Student: An arginine stands out on one helix of our target, a MarR family transcriptional regulator, with leucines close by. How does the binder meet it?

The target sequence is MNPAPILEVITARESVAGVAADELRGQISALSQQLTALETELAELATTRNTLLRLAGHTDDGQCAGTGPGNPTYQQILAVFTTAEQQLRAKDICRALGIGVTANHTEGLRAKLNRLVTRGVLTEDQPGLFALAPAPAGHADATVA

The starting minibinder is SRLRRVRNELEEYVIHAMIAKSKKAQIRWVRRGQRYLNRAMRSADPGDRKLQALLKKFKKVFKWMLIAIEAQ

Computed backbone of the complex, before any changes:
Amino acid sequence: MNPAPILEVITARESVAGVAADELRGQISALSQQLTALETELAELATTRNTLLRLAGHTDDGQCAGTGPGNPTYQQILAVFTTAEQQLRAKDICRALGIGVTANHTEGLRAKLNRLVTRGVLTEDQPGLFALAPAPAGHADATVA
Amino acid sequence: SRLRRVRNELEEYVIHAMIAKSKKAQIRWVRRGQRYLNRAMRSADPGDRKLQALLKKFKKVFKWMLIAIEAQ
């Protein structure tokens, strides 16, 4: 018995299928590289979005440009004065809040301190030295309501 | 610590860029943040894994912020 004609058909079909499979493996490899790049981009975008949302929550007081984690809110500043019960400089407030004593931080903080003085919440007895303003005498009716 | 100080500075630049009133000002704040990041990367100990991870994170944050600002 000579199986050669059947074996030739099988061999030819194996060759054609092998070539097609190699081509498909090439296409899968290219698509996998594209998918990996998109997955990387999606991870970076998610990290960026989450970072911006977290930091936007720190600026929702809407007071001025420059507010953020290294630029404390009015509430955080006033808590420092309430706790310290003494006169403080901008750098003392930076240290109490655990933020760096840098020009950006102290400049932004000084703008808020000056606004608090203008609003009568703080006093500035000496240049750059701030304290809680004393409560106005007889001005209690607004707080009772 | 250096990690906390660098994080606070990077976040400050992001905050300034987010609240800036013009596209030009937004780009300026992101570019300032990128310059600070690059200086920190040059001086950072390659073995400080937490600092290296922080710097890599903010490199991508600044990149995508610029792309988003330019698309406005």

Tutor: All structures and binding outcomes here are computed predictions, with nothing measured in an assay. That arginine is R54, and it forms a salt bridge with E11 on the binder's first helix. Binder V14, I15 and M18 gather around target L55, while the binder's third helix runs along the target from E41 to L52.

Student: With this design as the template, is E9L/K60E a good or bad idea for binding?

Tutor: A bad one; predicted binding drops. In the template, binder E9 only grazes target N104 and H105, while K60, on the third helix, forms a salt bridge with target E44. The variant has no reliable pose. A glutamate facing E44 could be repelled, but this step alone cannot separate the substitutions.

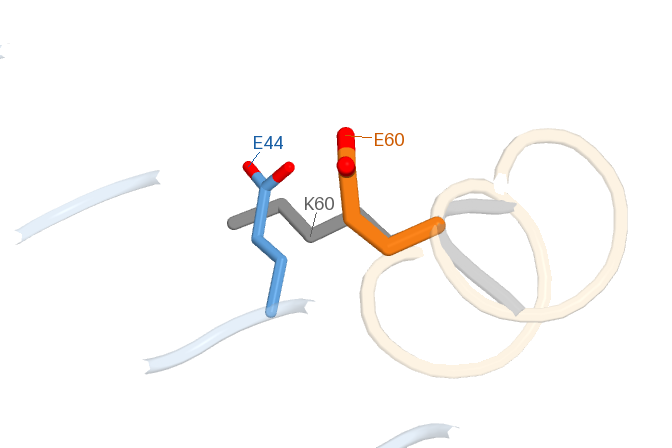
K60E beside target E44, with the old side chain gray, the new one orange and the target's residues blue. In every panel, a dashed line is a polar contact in that particular model; the description keeps to bonds found in a majority of the models.

Student: Does E11R bind less well than the template?

Tutor: Yes, it is predicted to. Binder E11 pairs with target R54 and rests against L55. Reversing its charge would put two arginines together, which may be why the variant cannot be placed with confidence.

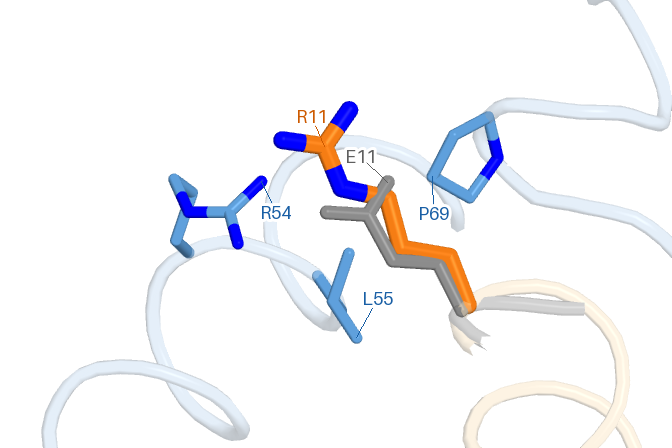
E11R with target R54, L55 and P69.

Student: Would F58M/W64K compromise the binder's hold?

Tutor: Yes, the hold is expected to weaken. On the third helix, binder F58 touches target T51, while W64 spreads across target E41, E44, L45 and T48 and hydrogen-bonds to E44. No dependable pose emerges. Losing broad aromatic surfaces plausibly costs packing, though neither substitution can be singled out.

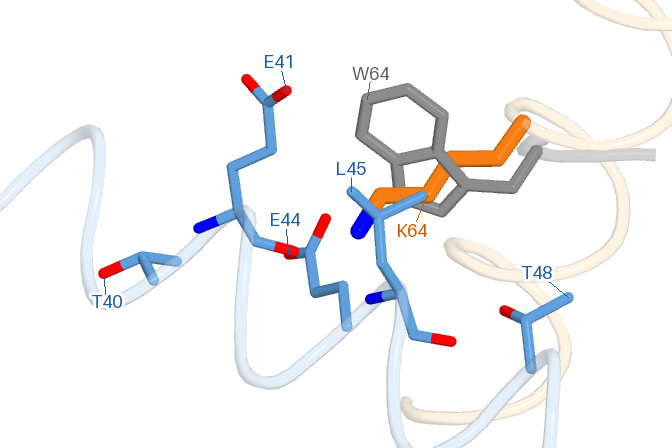
W64K with target T40, E41, E44, L45 and T48.

Student: Is binding increased, decreased or unchanged by S43K?

Tutor: Essentially unchanged in the prediction. The pose shifts, but neither serine nor lysine at this second-helix position keeps in contact with the target. We keep the template.

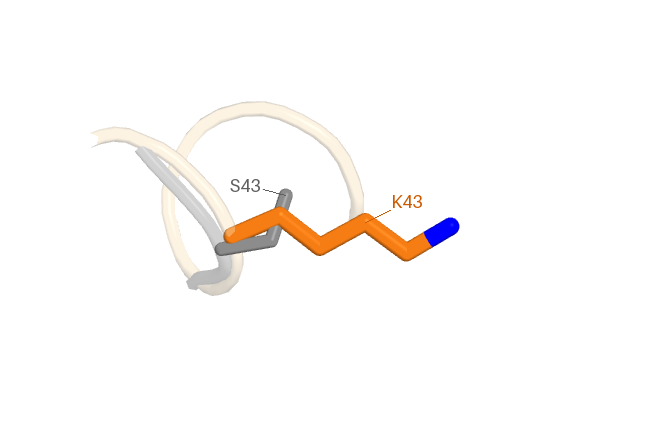
S43K, with no target residue near enough to draw.

Student: Is E9R worse at binding than the template?

Tutor: No, they are predicted to be comparable, so it is not adopted. Where the glutamate skims target N104 and H105, the arginine lies against target P136 in a different pose, with no evident advantage.

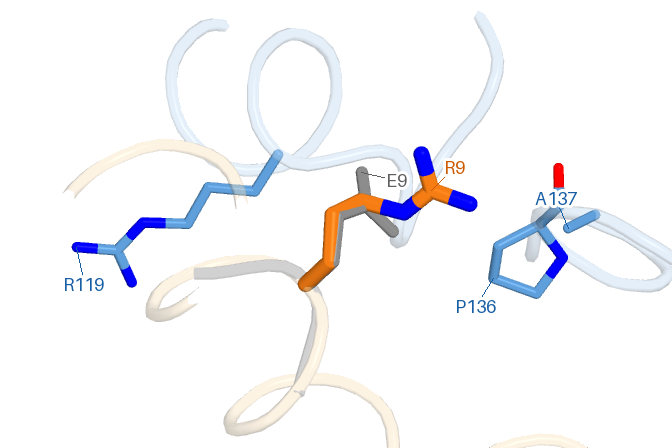
E9R with target R119, P136 and A137.

Student: What is the net effect of F58A?

Tutor: A net loss in computed binding. Alanine removes the ring that lies against target T51, and the binder's placement becomes uncertain. This suggests that bulk at position 58 matters even with binder W64 intact.

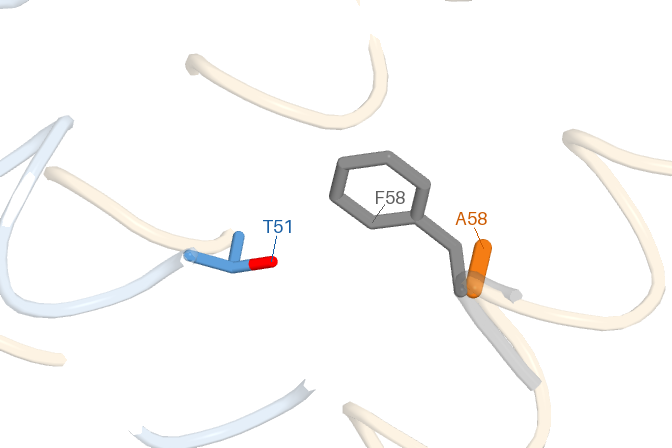
F58A beside target T51.

Student: Is E9L by itself a good or bad idea?

Tutor: Neither; predicted binding holds steady, and the template stays. The pose shifts, and the faint contact with target N104 and H105 gives way to nothing lasting. That points to K60E as the likely liability in E9L/K60E.

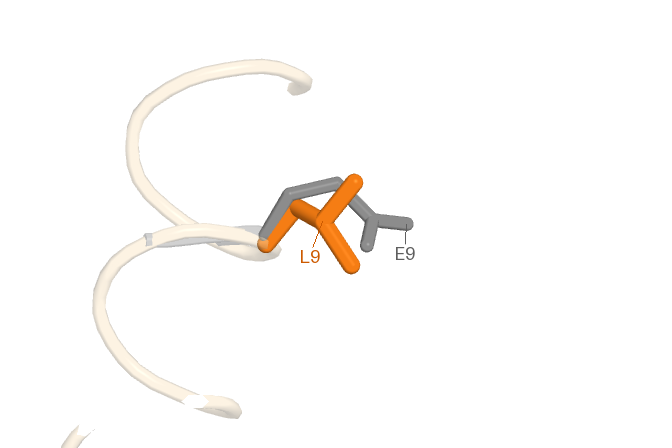
E9L, with no target residue near enough to draw.

Student: Does I19T bind less well?

Tutor: No, about as well in the model, and it is not carried forward. Binder I19, on the first helix, rests on target A65, whereas the smaller, polar threonine just brushes T59. As the pose shifts, binder I15 leaves target T59 and binder H16 gains hydrogen bonds to target N104 and G108. The gains and losses may cancel.

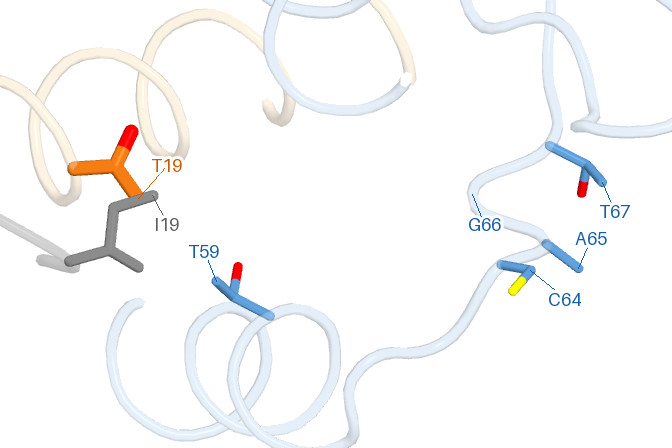
I19T with target T59, C64, A65, G66 and T67.

Student: Would E11P/V14I loosen the binder's hold?

Tutor: Yes, a looser hold is predicted, with no trustworthy pose. Both original residues touch target L55. Proline removes the charge that pairs with target R54 and may distort the first helix, while isoleucine adds bulk. Their shares in the loss are unresolved.

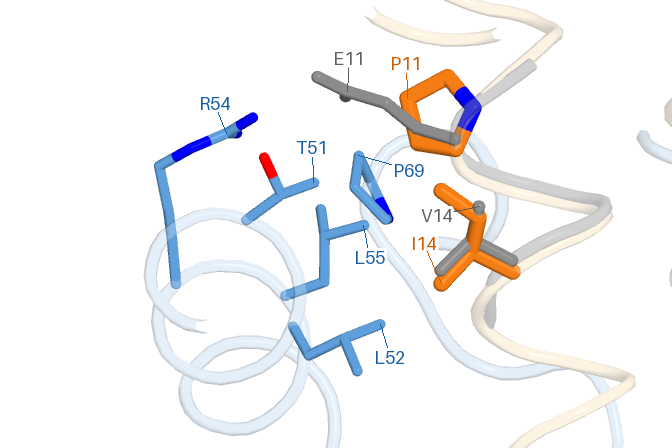
E11P/V14I with target T51, L52, R54, L55 and P69.

Student: How would you classify the effect of K57R?

Tutor: Computed binding is about unchanged, so the template stands. Binder K57, on the third helix, leans on target T47 near the like charge of R54. Arginine keeps the T47 contact in a shifted pose and avoids that close approach, without apparent benefit.

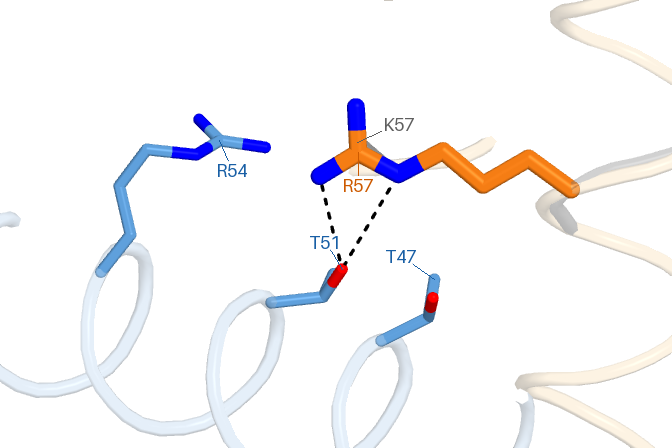
K57R with target T47, T51 and R54.

Student: Is E11V worse than the template?

Tutor: Yes, it is predicted to bind worse, and its pose is uncertain. Valine might suit target L55, but it cannot form a salt bridge with R54. Every variant lacking binder E11 fares worse, which suggests the negative charge matters.

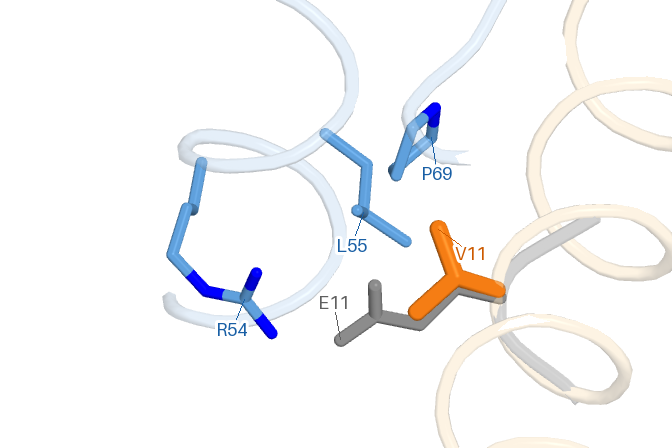
E11V with target R54, L55 and P69.

Student: What does K63H do to binding overall?

Tutor: No net effect is predicted, and it is not kept. Binder K63, on the third helix, forms a salt bridge with target E44, while histidine finds no steady partner. The shifted pose may compensate, as binder E9 pairs with target R115 and binder E12 hydrogen-bonds to target Y74.

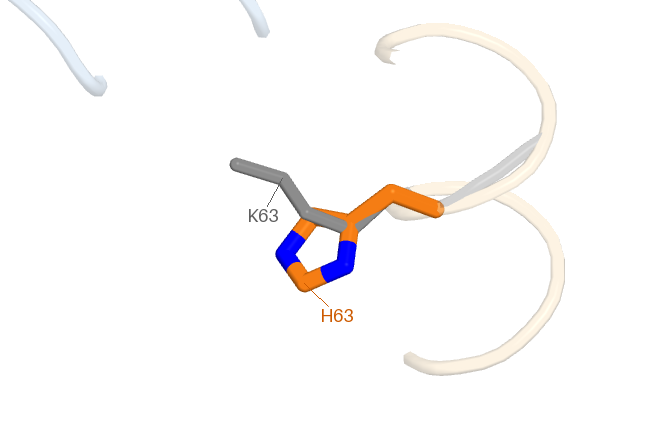
K63H, with no target residue near enough to draw.

Student: Is E9R/K60I a good or bad idea?

Tutor: A good one; predicted affinity rises greatly, and this becomes the template. The pose shifts, with binder R9 making no lasting contact and I60 lying against target E44 without the former salt bridge. Since E9R alone changes little, K60I seems responsible, by itself or together with R9. Perhaps a branched hydrocarbon fits the nonpolar stem of E44 better than lysine or glutamate does, but the contacts do not explain so large a gain.

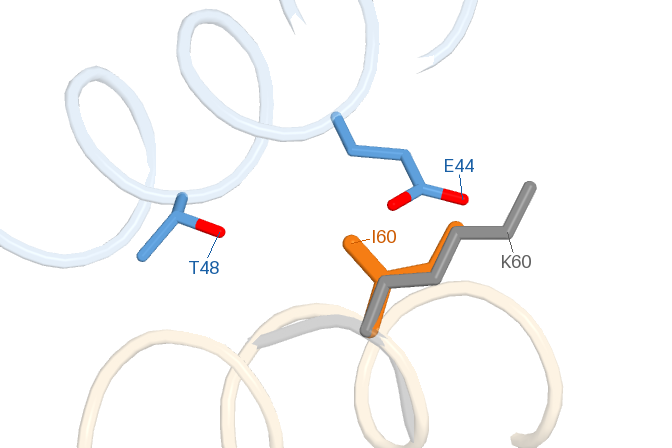
K60I with target E44 and T48.

Student: Does adding E12G make this template bind less well?

Tutor: No, it is predicted to bind better, so G12 joins the template. On the first helix, binder E12 grazes target R119, and glycine lightly touches both R119 and V121. The main gains lie elsewhere: binder R2 hydrogen-bonds to the backbone of target A145, binder N8 meets target T118, and binder R9 hydrogen-bonds to target T143. Removing the side chain may let the helix settle closer, outweighing glycine's usual cost to helix stability.

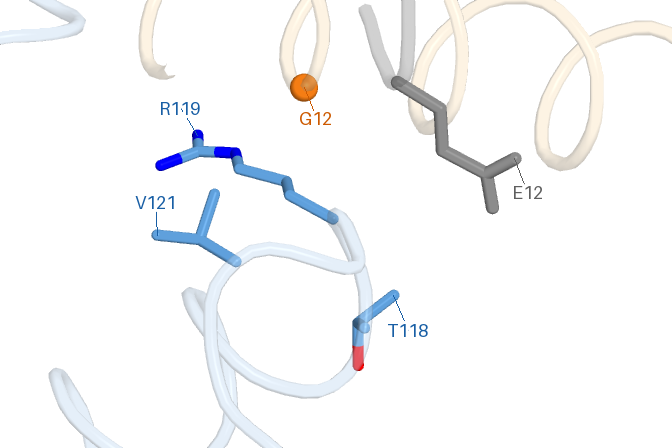
E12G with target T118, R119 and V121.

Student: Would R39K compromise the hold?

Tutor: Unlikely; the modelled hold stays about the same, and R39 remains. This second-helix arginine hydrogen-bonds to the backbone of target D141. Lysine instead rests against target A145, while binder Y36 picks up target V144, apparently an even trade.

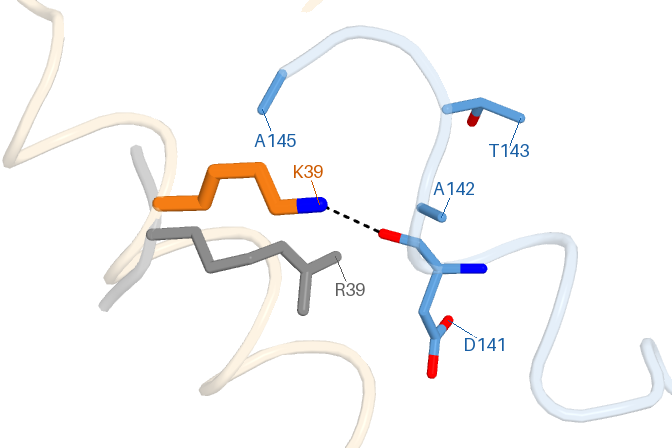
R39K with target D141, A142, T143 and A145.

Student: Does I15E leave binding increased, decreased or unchanged?

Tutor: Decreased, by the prediction. Binder I15 sits against target L55 and V121, both nonpolar. Glutamate gives these up for a salt bridge with target R119, and the contacts that binder R2, N8 and R9 gain with E12G disappear. A new charge pair seems a poor exchange for that hydrophobic fit.

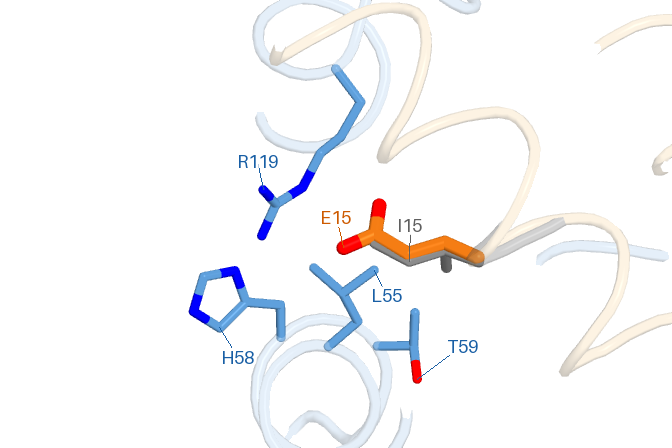
I15E with target L55, H58, T59 and R119.

Student: Is Y13K worse at binding than the template?

Tutor: No, it is predicted to be better, and it is kept. On the first helix, binder Y13 hydrogen-bonds to target D141. Lysine only brushes that aspartate, while binder R32 gains contact with target P136. A positive charge near D141 may help, though such light contact leaves the reason unclear.

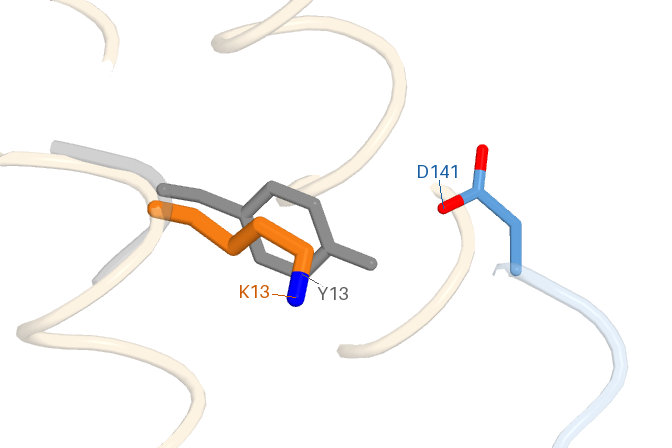
Y13K beside target D141.

Student: Which design ranks best overall?

Tutor: The one carrying E9R/E12G/Y13K/K60I. It is predicted to bind far better than the start, with a confidently modelled interface.

Its sequence is SRLRRVRNRLEGKVIHAMIAKSKKAQIRWVRRGQRYLNRAMRSADPGDRKLQALLKKFKIVFKWMLIAIEAQ

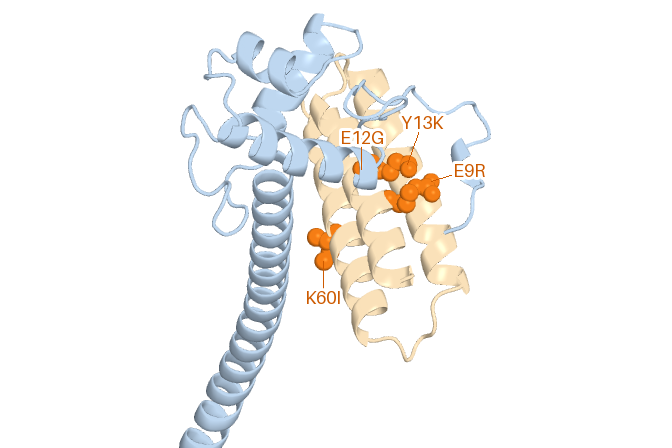
The final complex, with the target pale blue, the binder pale orange and the side chains that differ from the start as orange spheres.

Student: So what does this target want from a binder?

Tutor: On the binder's first helix, the predictions favor glutamate at 11, which pairs with target R54 and R119 in the final design, and nonpolar side chains at 14, 15 and 18 around target L55. They also favor glycine at 12, near target R119 and V121, and lysine over tyrosine at 13, near target D141.

On the third helix, they favor a bulky ring at 58 against target T51 and isoleucine at 60 against target E44. Binder V61, W64 and M65 extend that packing face, though no step tests them individually. Positions 9, 19, 39, 43, 57 and 63 tolerate the single substitutions tried.

The predictions argue against removing the acid at binder position 11, cutting 58 down to alanine, or putting glutamate at 15 or, probably, 60. They also favor judging each salt bridge by its surroundings: the one from binder E11 appears worth protecting, while at 15 and 60 a hydrophobic side chain fares better.